Design review: an antibody Fv against the helical face of a RelE/ParE family toxin

An arginine dominated this site: a long, positively charged side chain on a helical face otherwise rich in glutamate and aspartate. A binder there had to answer both charges, and it also had small patches of alanine, proline and glycine to cover. The target was a type II toxin-antitoxin system RelE/ParE family toxin from Alphaproteobacteria. The binder was an antibody Fv, with its heavy chain marked H: and its light chain L:. Target residues carry no prefix, and numbering runs sequentially along each chain. Both the structures and the outcomes below are computed; no affinity was measured, and whether any of these designs really binds is unknown.

Target sequence: MKVRFSRQARADLAEITAVISRDNPRRAETYTDELEAACTGLSDTPEAFQVFRRRNGQEIRRRPYGNYVILYRINGRHVDILRIIHGARNYQRLFPPPA

Starting design: VH: QVQLQQSRAELARPGASVKMSCKASGYTLNDRSIQWVKQRPGQALEWIGYIYPKYGVSKNNQKFKDKATLTADKSSSTAYMQLSSLTSDDSAVYYCARFRVRGGYWGQGTTLTVSS VL: DIVLTQSPAILSVTPGDSVSLSCRASQSVRAVLHWYQQRSHESPRLLITYASRSASGIPSRFSGNGSGTDFTLNINSVETEDFGMYFCQQNYTDIDTFGGGTKLEIK

1. The L:Tyr50 to Asp variant showed strongly reduced predicted binding to the target. L:Tyr50, in CDR-L2, had lain against Asp33, Glu34 and Ala37. The variant's interface was not modelled with confidence, so its new contacts cannot be read. A likely reason is charge: aspartate gave up the aromatic ring and put a negative group beside two target acids.

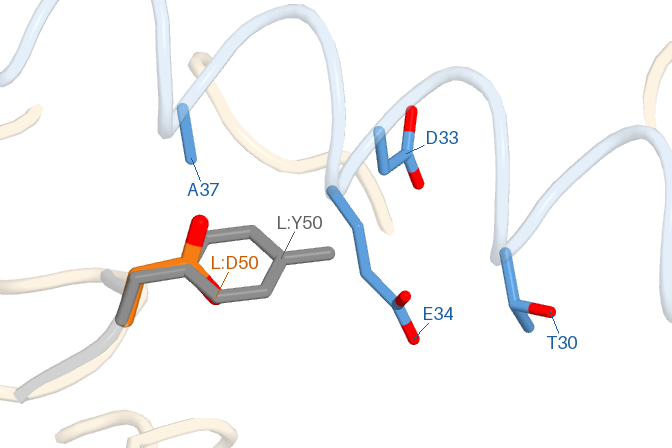
L:Tyr50 to Asp, with the old side chain in gray, the new one in orange and target residues Thr30, Asp33, Glu34 and Ala37 in blue; the variant is laid onto the earlier design's pose. Here and below, any dashes link polar atoms that lie close in one sampled model; some don't hold up in repeat predictions, and the text doesn't count them.

2. The binder bearing L:Asp96 to Glu was predicted to underperform the running best by a wide margin. In CDR-L3, L:Asp96 had formed a salt bridge with Arg26. Glutamate kept the negative charge, yet no reliable interface was modelled for it. Charge alone therefore seemed insufficient here, and the longer side chain may have fitted poorly.

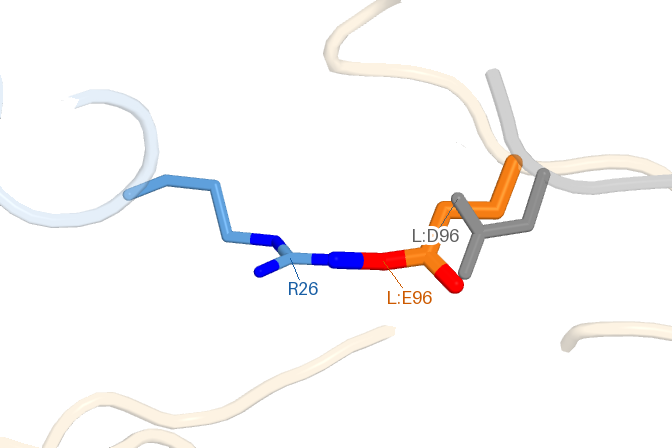
L:Asp96 to Glu, shown with target residue Arg26.

3. Now, when it came to H:Tyr55 to Gly together with L:Asp94 to Gln, predicted binding to the target got worse. H:Tyr55, in CDR-H2, had covered Ser21 and Pro25, while L:Asp94, in CDR-L3, had made only slight contact with Arg26. Neither new residue could be placed reliably. Glycine has no side chain with which to cover Pro25, which may have contributed, but the two substitutions were not separated.

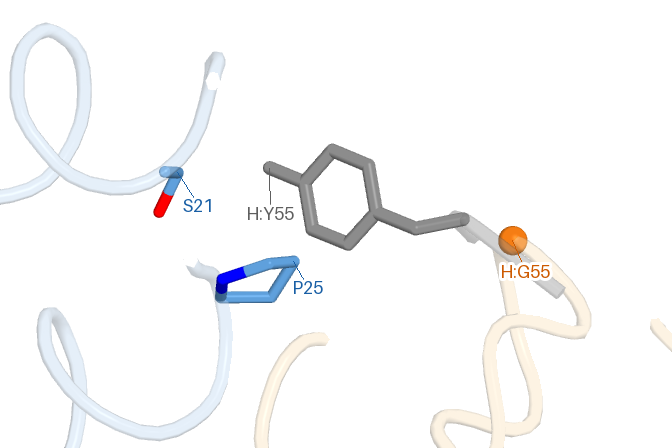
H:Tyr55 to Gly, shown with target residues Ser21 and Pro25.

4. For this binder, H:Tyr52 to Phe was predicted to help binding, and it was carried forward. In CDR-H2, H:Tyr52 had packed against Pro25, Arg26 and Glu29 and hydrogen-bonded to Glu29. Phenylalanine kept all of the packing but lost that bond, and a backbone hydrogen bond from L:Thr93 to Arg26 also disappeared. The contacts therefore do not explain the gain; they show only that the ring could do its work without the hydroxyl.

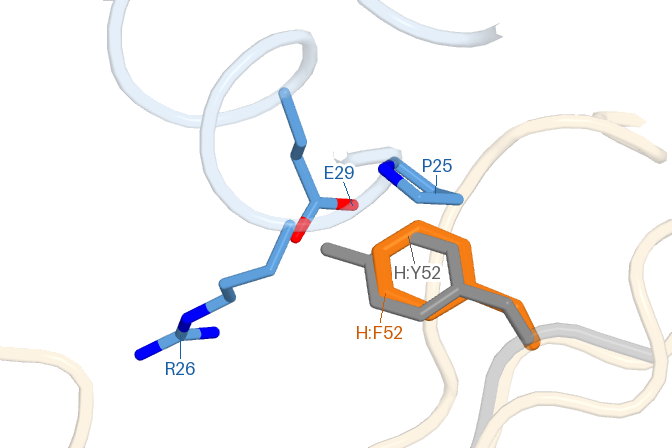
H:Tyr52 to Phe, shown with target residues Pro25, Arg26 and Glu29.

5. Within the binder, the paired change of H:Thr28 to Ser and L:Ala31 to Glu increased its predicted affinity for the target, and both substitutions joined the running best. These residues, in CDR-H1 and CDR-L1, had no lasting target contact before or after. The differences lay elsewhere: H:Gln35 now hydrogen-bonded to Arg26, L:Arg53 to Thr40, and the backbone of L:Tyr92 to Arg27. Any benefit was probably indirect, and neither substitution can be credited alone.

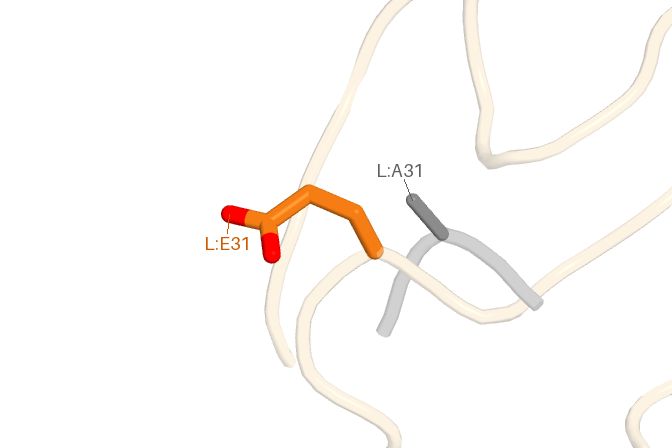
L:Ala31 to Glu, with no target residue close enough to be drawn.

6. Relative to the running best, H:Val57 to Asn with L:Asp96 to Tyr seemed, by prediction, to strongly disfavor complex formation with the target. H:Val57, in CDR-H2, had only grazed Pro25, whereas L:Asp96 had held its salt bridge with Arg26. The new interface was too uncertain to read. Tyrosine carries no negative charge to pair with Arg26, a plausible part of the loss, though the pair was not tested apart.

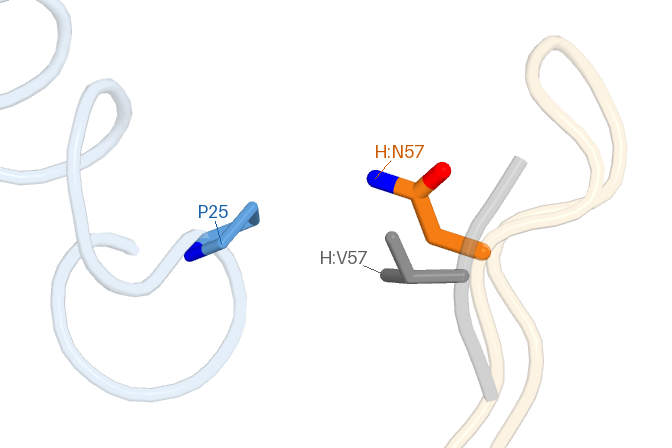
H:Val57 to Asn, shown with target residue Pro25; the variant is laid onto the earlier design's pose.

7. The variant combining H:Tyr50 to Asn and L:Val32 to Leu showed strongly reduced predicted binding to the target. H:Tyr50, in CDR-H2, had stacked its bulk against Arg26, and L:Val32, in CDR-L1, had rested on Glu34. Neither replacement had a dependable modelled position. Asparagine is smaller and not aromatic, so it may have covered Arg26 less well, but the share of each substitution is unknown.

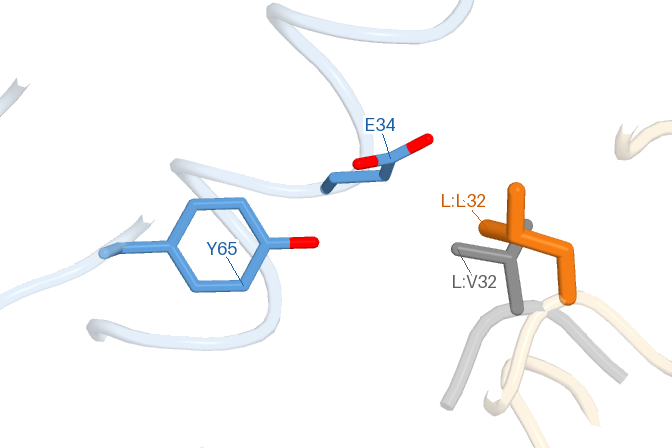
L:Val32 to Leu, shown with target residues Glu34 and Tyr65.

8. The binder bearing H:Arg102 to Gln was predicted to perform about like the running best, so it was not adopted. This CDR-H3 residue had no lasting target contact in either form. The hydrogen bond from H:Gln35 to Arg26 vanished, yet the prediction hardly moved. That bond, it seems, was not decisive, and a positive charge at H:102 was not needed in this context.

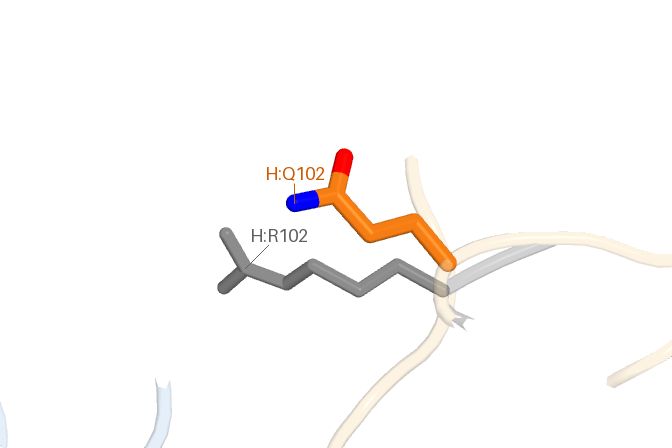
H:Arg102 to Gln, with no target residue close enough to be drawn.

9. Now, when it came to L:Asn91 to Pro, predicted binding to the target got worse. In CDR-L3, asparagine had lightly touched Arg26 and Thr30, and proline did the same. The hydrogen bond from H:Gln35 to Arg26 was lost, but the previous variant had lost it too with little effect. The contacts thus leave the result unexplained; proline's rigidity may have disturbed the loop.

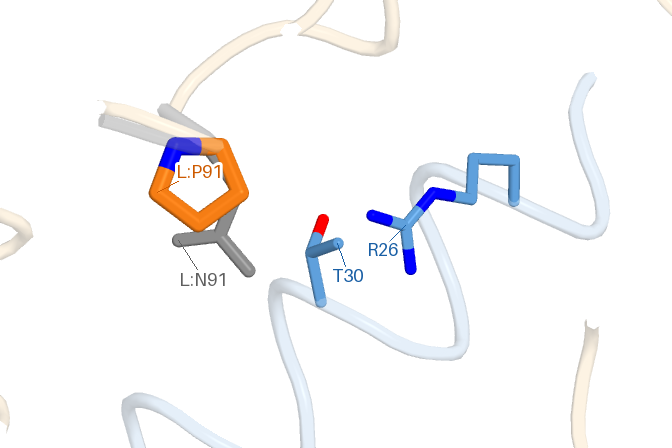
L:Asn91 to Pro, shown with target residues Arg26 and Thr30.

10. For this binder, L:Tyr92 to Glu with L:Asp94 to Tyr was predicted to hinder binding severely. In CDR-L3, the backbone of L:Tyr92 had hydrogen-bonded to Arg27, and L:Asp94 had packed against Arg26. The new L:Tyr94 gained contacts with Arg26, Arg27 and Thr30, and L:Arg30 formed a salt bridge with Glu34. Against that, L:Glu92 sat near Glu34, a likely repulsion, and contacts from H:Tyr55, H:Val101 and L:Val32 were lost. The effects of the two substitutions cannot be divided.

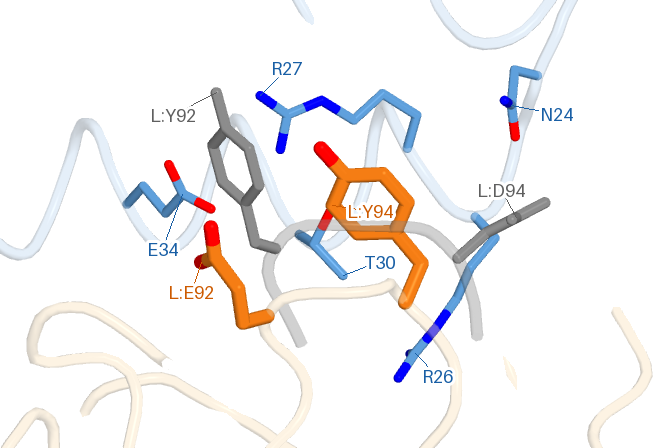
L:Tyr92 to Glu and L:Asp94 to Tyr, shown with target residues Asn24, Arg26, Arg27, Thr30 and Glu34.

11. Within the binder, the H:Ser33 to Pro change sharply decreased its predicted affinity for the target. H:Ser33, in CDR-H1, had hydrogen-bonded to Glu29 through both its backbone and its side chain. No trustworthy interface was modelled for the variant. Proline has neither a hydroxyl nor a backbone N–H, so it could not be expected to replace those bonds.

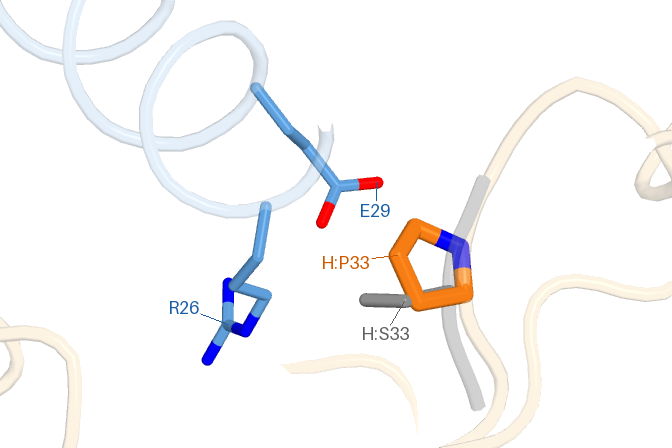
H:Ser33 to Pro, shown with target residues Arg26 and Glu29; the variant is laid onto the earlier design's pose.

12. Relative to the running best, H:Tyr55 to Phe seemed, by prediction, to leave complex formation with the target about unaffected, and it was not carried forward. Tyrosine had hydrogen-bonded to Ser21 and packed on Ser21 and Pro25. Phenylalanine kept the packing without the bond, while L:Glu31 gained a salt bridge with Arg63. The ring appeared to matter more than its hydroxyl.

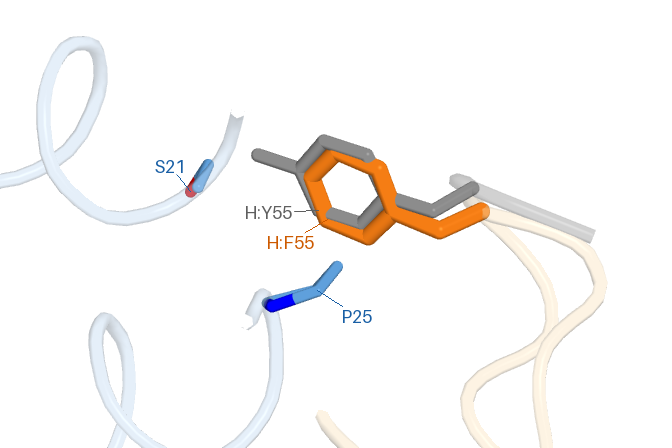
H:Tyr55 to Phe, shown with target residues Ser21 and Pro25.

13. The L:Arg53 to Leu variant showed improved predicted binding to the target and became the running best. In CDR-L2, arginine had hydrogen-bonded to Thr40, packed on Thr40 and Gly41, and paired with Asp44. Leucine gave all that up and lay against Ala37 instead. H:Arg102 now packed on Thr40, while the backbone bond from L:Tyr92 to Arg27 was lost. A greasy side chain against alanine may have suited this spot better than a charged one.

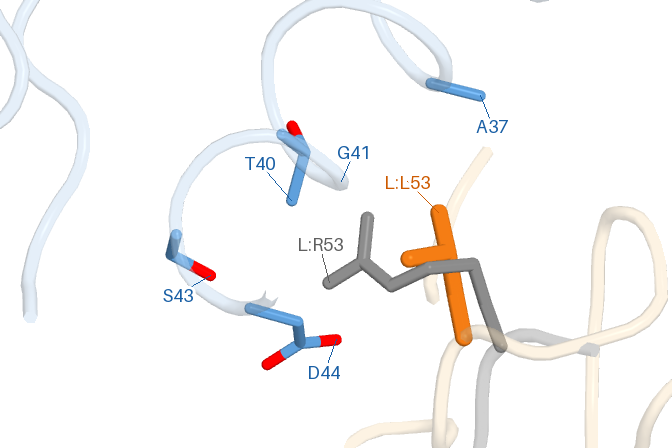
L:Arg53 to Leu, shown with target residues Ala37, Thr40, Gly41, Ser43 and Asp44.

14. The binder bearing H:Arg32 to Gln was predicted to underperform the running best. In CDR-H1, H:Arg32 had packed on Glu29 and formed salt bridges with Glu29 and Asp33. Glutamine, which is uncharged, only brushed Glu29. H:Arg100 picked up a salt bridge with Asp33, but this apparently did not make up for the loss.

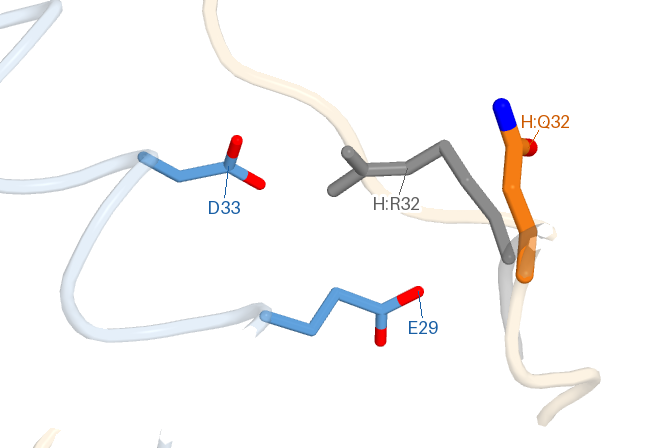
H:Arg32 to Gln, shown with target residues Glu29 and Asp33.

15. Now, when it came to H:Tyr55 to Val together with L:Tyr50 to Arg, predicted binding to the target got far worse. H:Tyr55 had bonded to Ser21 and covered Pro25; L:Tyr50 had packed on Asp33, Glu34 and Ala37. The variant's contacts could not be modelled reliably. Both substitutions removed an aromatic ring, a possible common cause, and a positive charge near the target's acids did not rescue the pair.

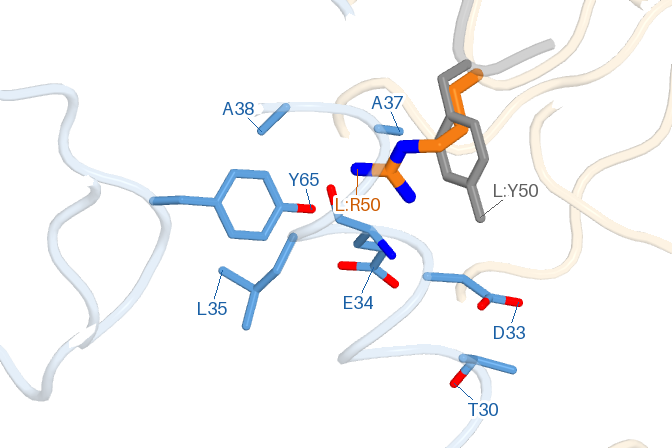
L:Tyr50 to Arg, shown with target residues Thr30, Asp33, Glu34, Leu35, Ala37, Ala38 and Tyr65; the variant is laid onto the earlier design's pose.

16. For this binder, L:Leu53 to Phe was predicted to hinder binding. Leucine had packed on Ala37; phenylalanine kept that contact and added Gly41, but H:Arg102 no longer packed on Thr40. The bulkier ring may have crowded out that neighboring contact.

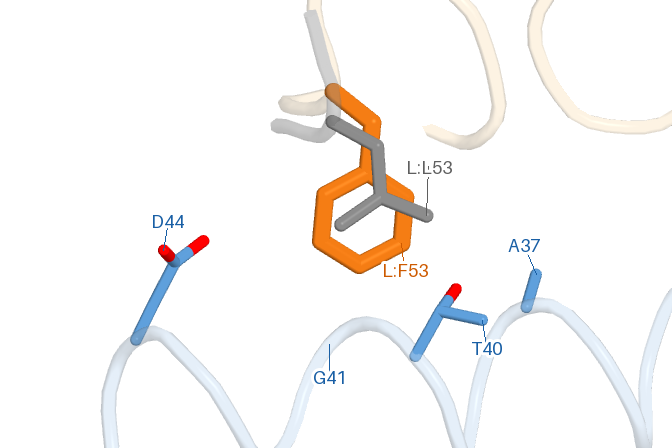
L:Leu53 to Phe, shown with target residues Ala37, Thr40, Gly41 and Asp44.

The overall best was therefore the variant from paragraph 13, carrying H:Thr28 to Ser, H:Tyr52 to Phe, L:Ala31 to Glu and L:Arg53 to Leu. It was predicted to bind far better than the starting design.

Final design: VH: QVQLQQSRAELARPGASVKMSCKASGYSLNDRSIQWVKQRPGQALEWIGYIFPKYGVSKNNQKFKDKATLTADKSSSTAYMQLSSLTSDDSAVYYCARFRVRGGYWGQGTTLTVSS VL: DIVLTQSPAILSVTPGDSVSLSCRASQSVREVLHWYQQRSHESPRLLITYASLSASGIPSRFSGNGSGTDFTLNINSVETEDFGMYFCQQNYTDIDTFGGGTKLEIK

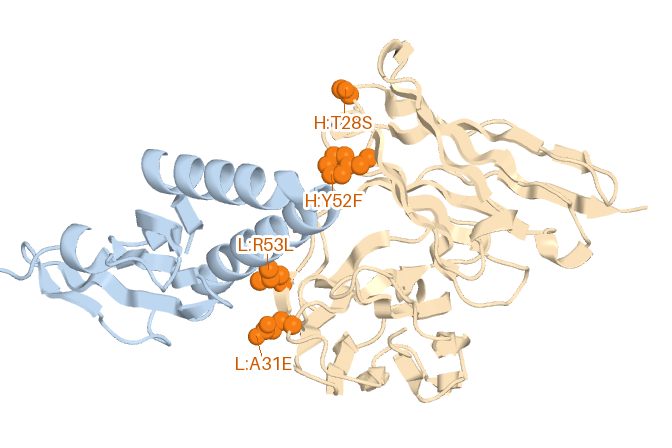
The whole final complex, with the target in pale blue, the binder in pale orange and the side chains that differ from the start as orange spheres.

What this target wants from a binder, as far as the predictions go, is charge at a few points and well-shaped packing between them. They favor a positive side chain at H:32 to meet Glu29 and Asp33, and aspartate at L:96 to meet Arg26, where even glutamate fared far worse. At H:33 they favor serine, which bonds to Glu29, over proline.

Around these points they favor rings: phenylalanine at H:52 against Pro25, Arg26 and Glu29, and tyrosine or phenylalanine at H:55 against Ser21 and Pro25. The case against glycine or valine at H:55 is weaker, because each was tested with a second substitution. Tyrosine at L:50 suits Asp33, Glu34 and Ala37; aspartate there did badly alone, arginine only in a pair. Tyrosine at H:50 also looks worth keeping, with the same doubt. At L:53, leucine was favored over both arginine and phenylalanine, which points to a greasy side chain of moderate size beside Ala37.

The predictions advise against proline at L:91 and give reason for caution about new acids near Glu34. H:102 appears more tolerant, although its glutamine form was tested only before leucine arrived at L:53. A further hydrogen bond is not a dependable guide: at H:52 and H:55, losing one did no predicted harm while the ring stayed in place.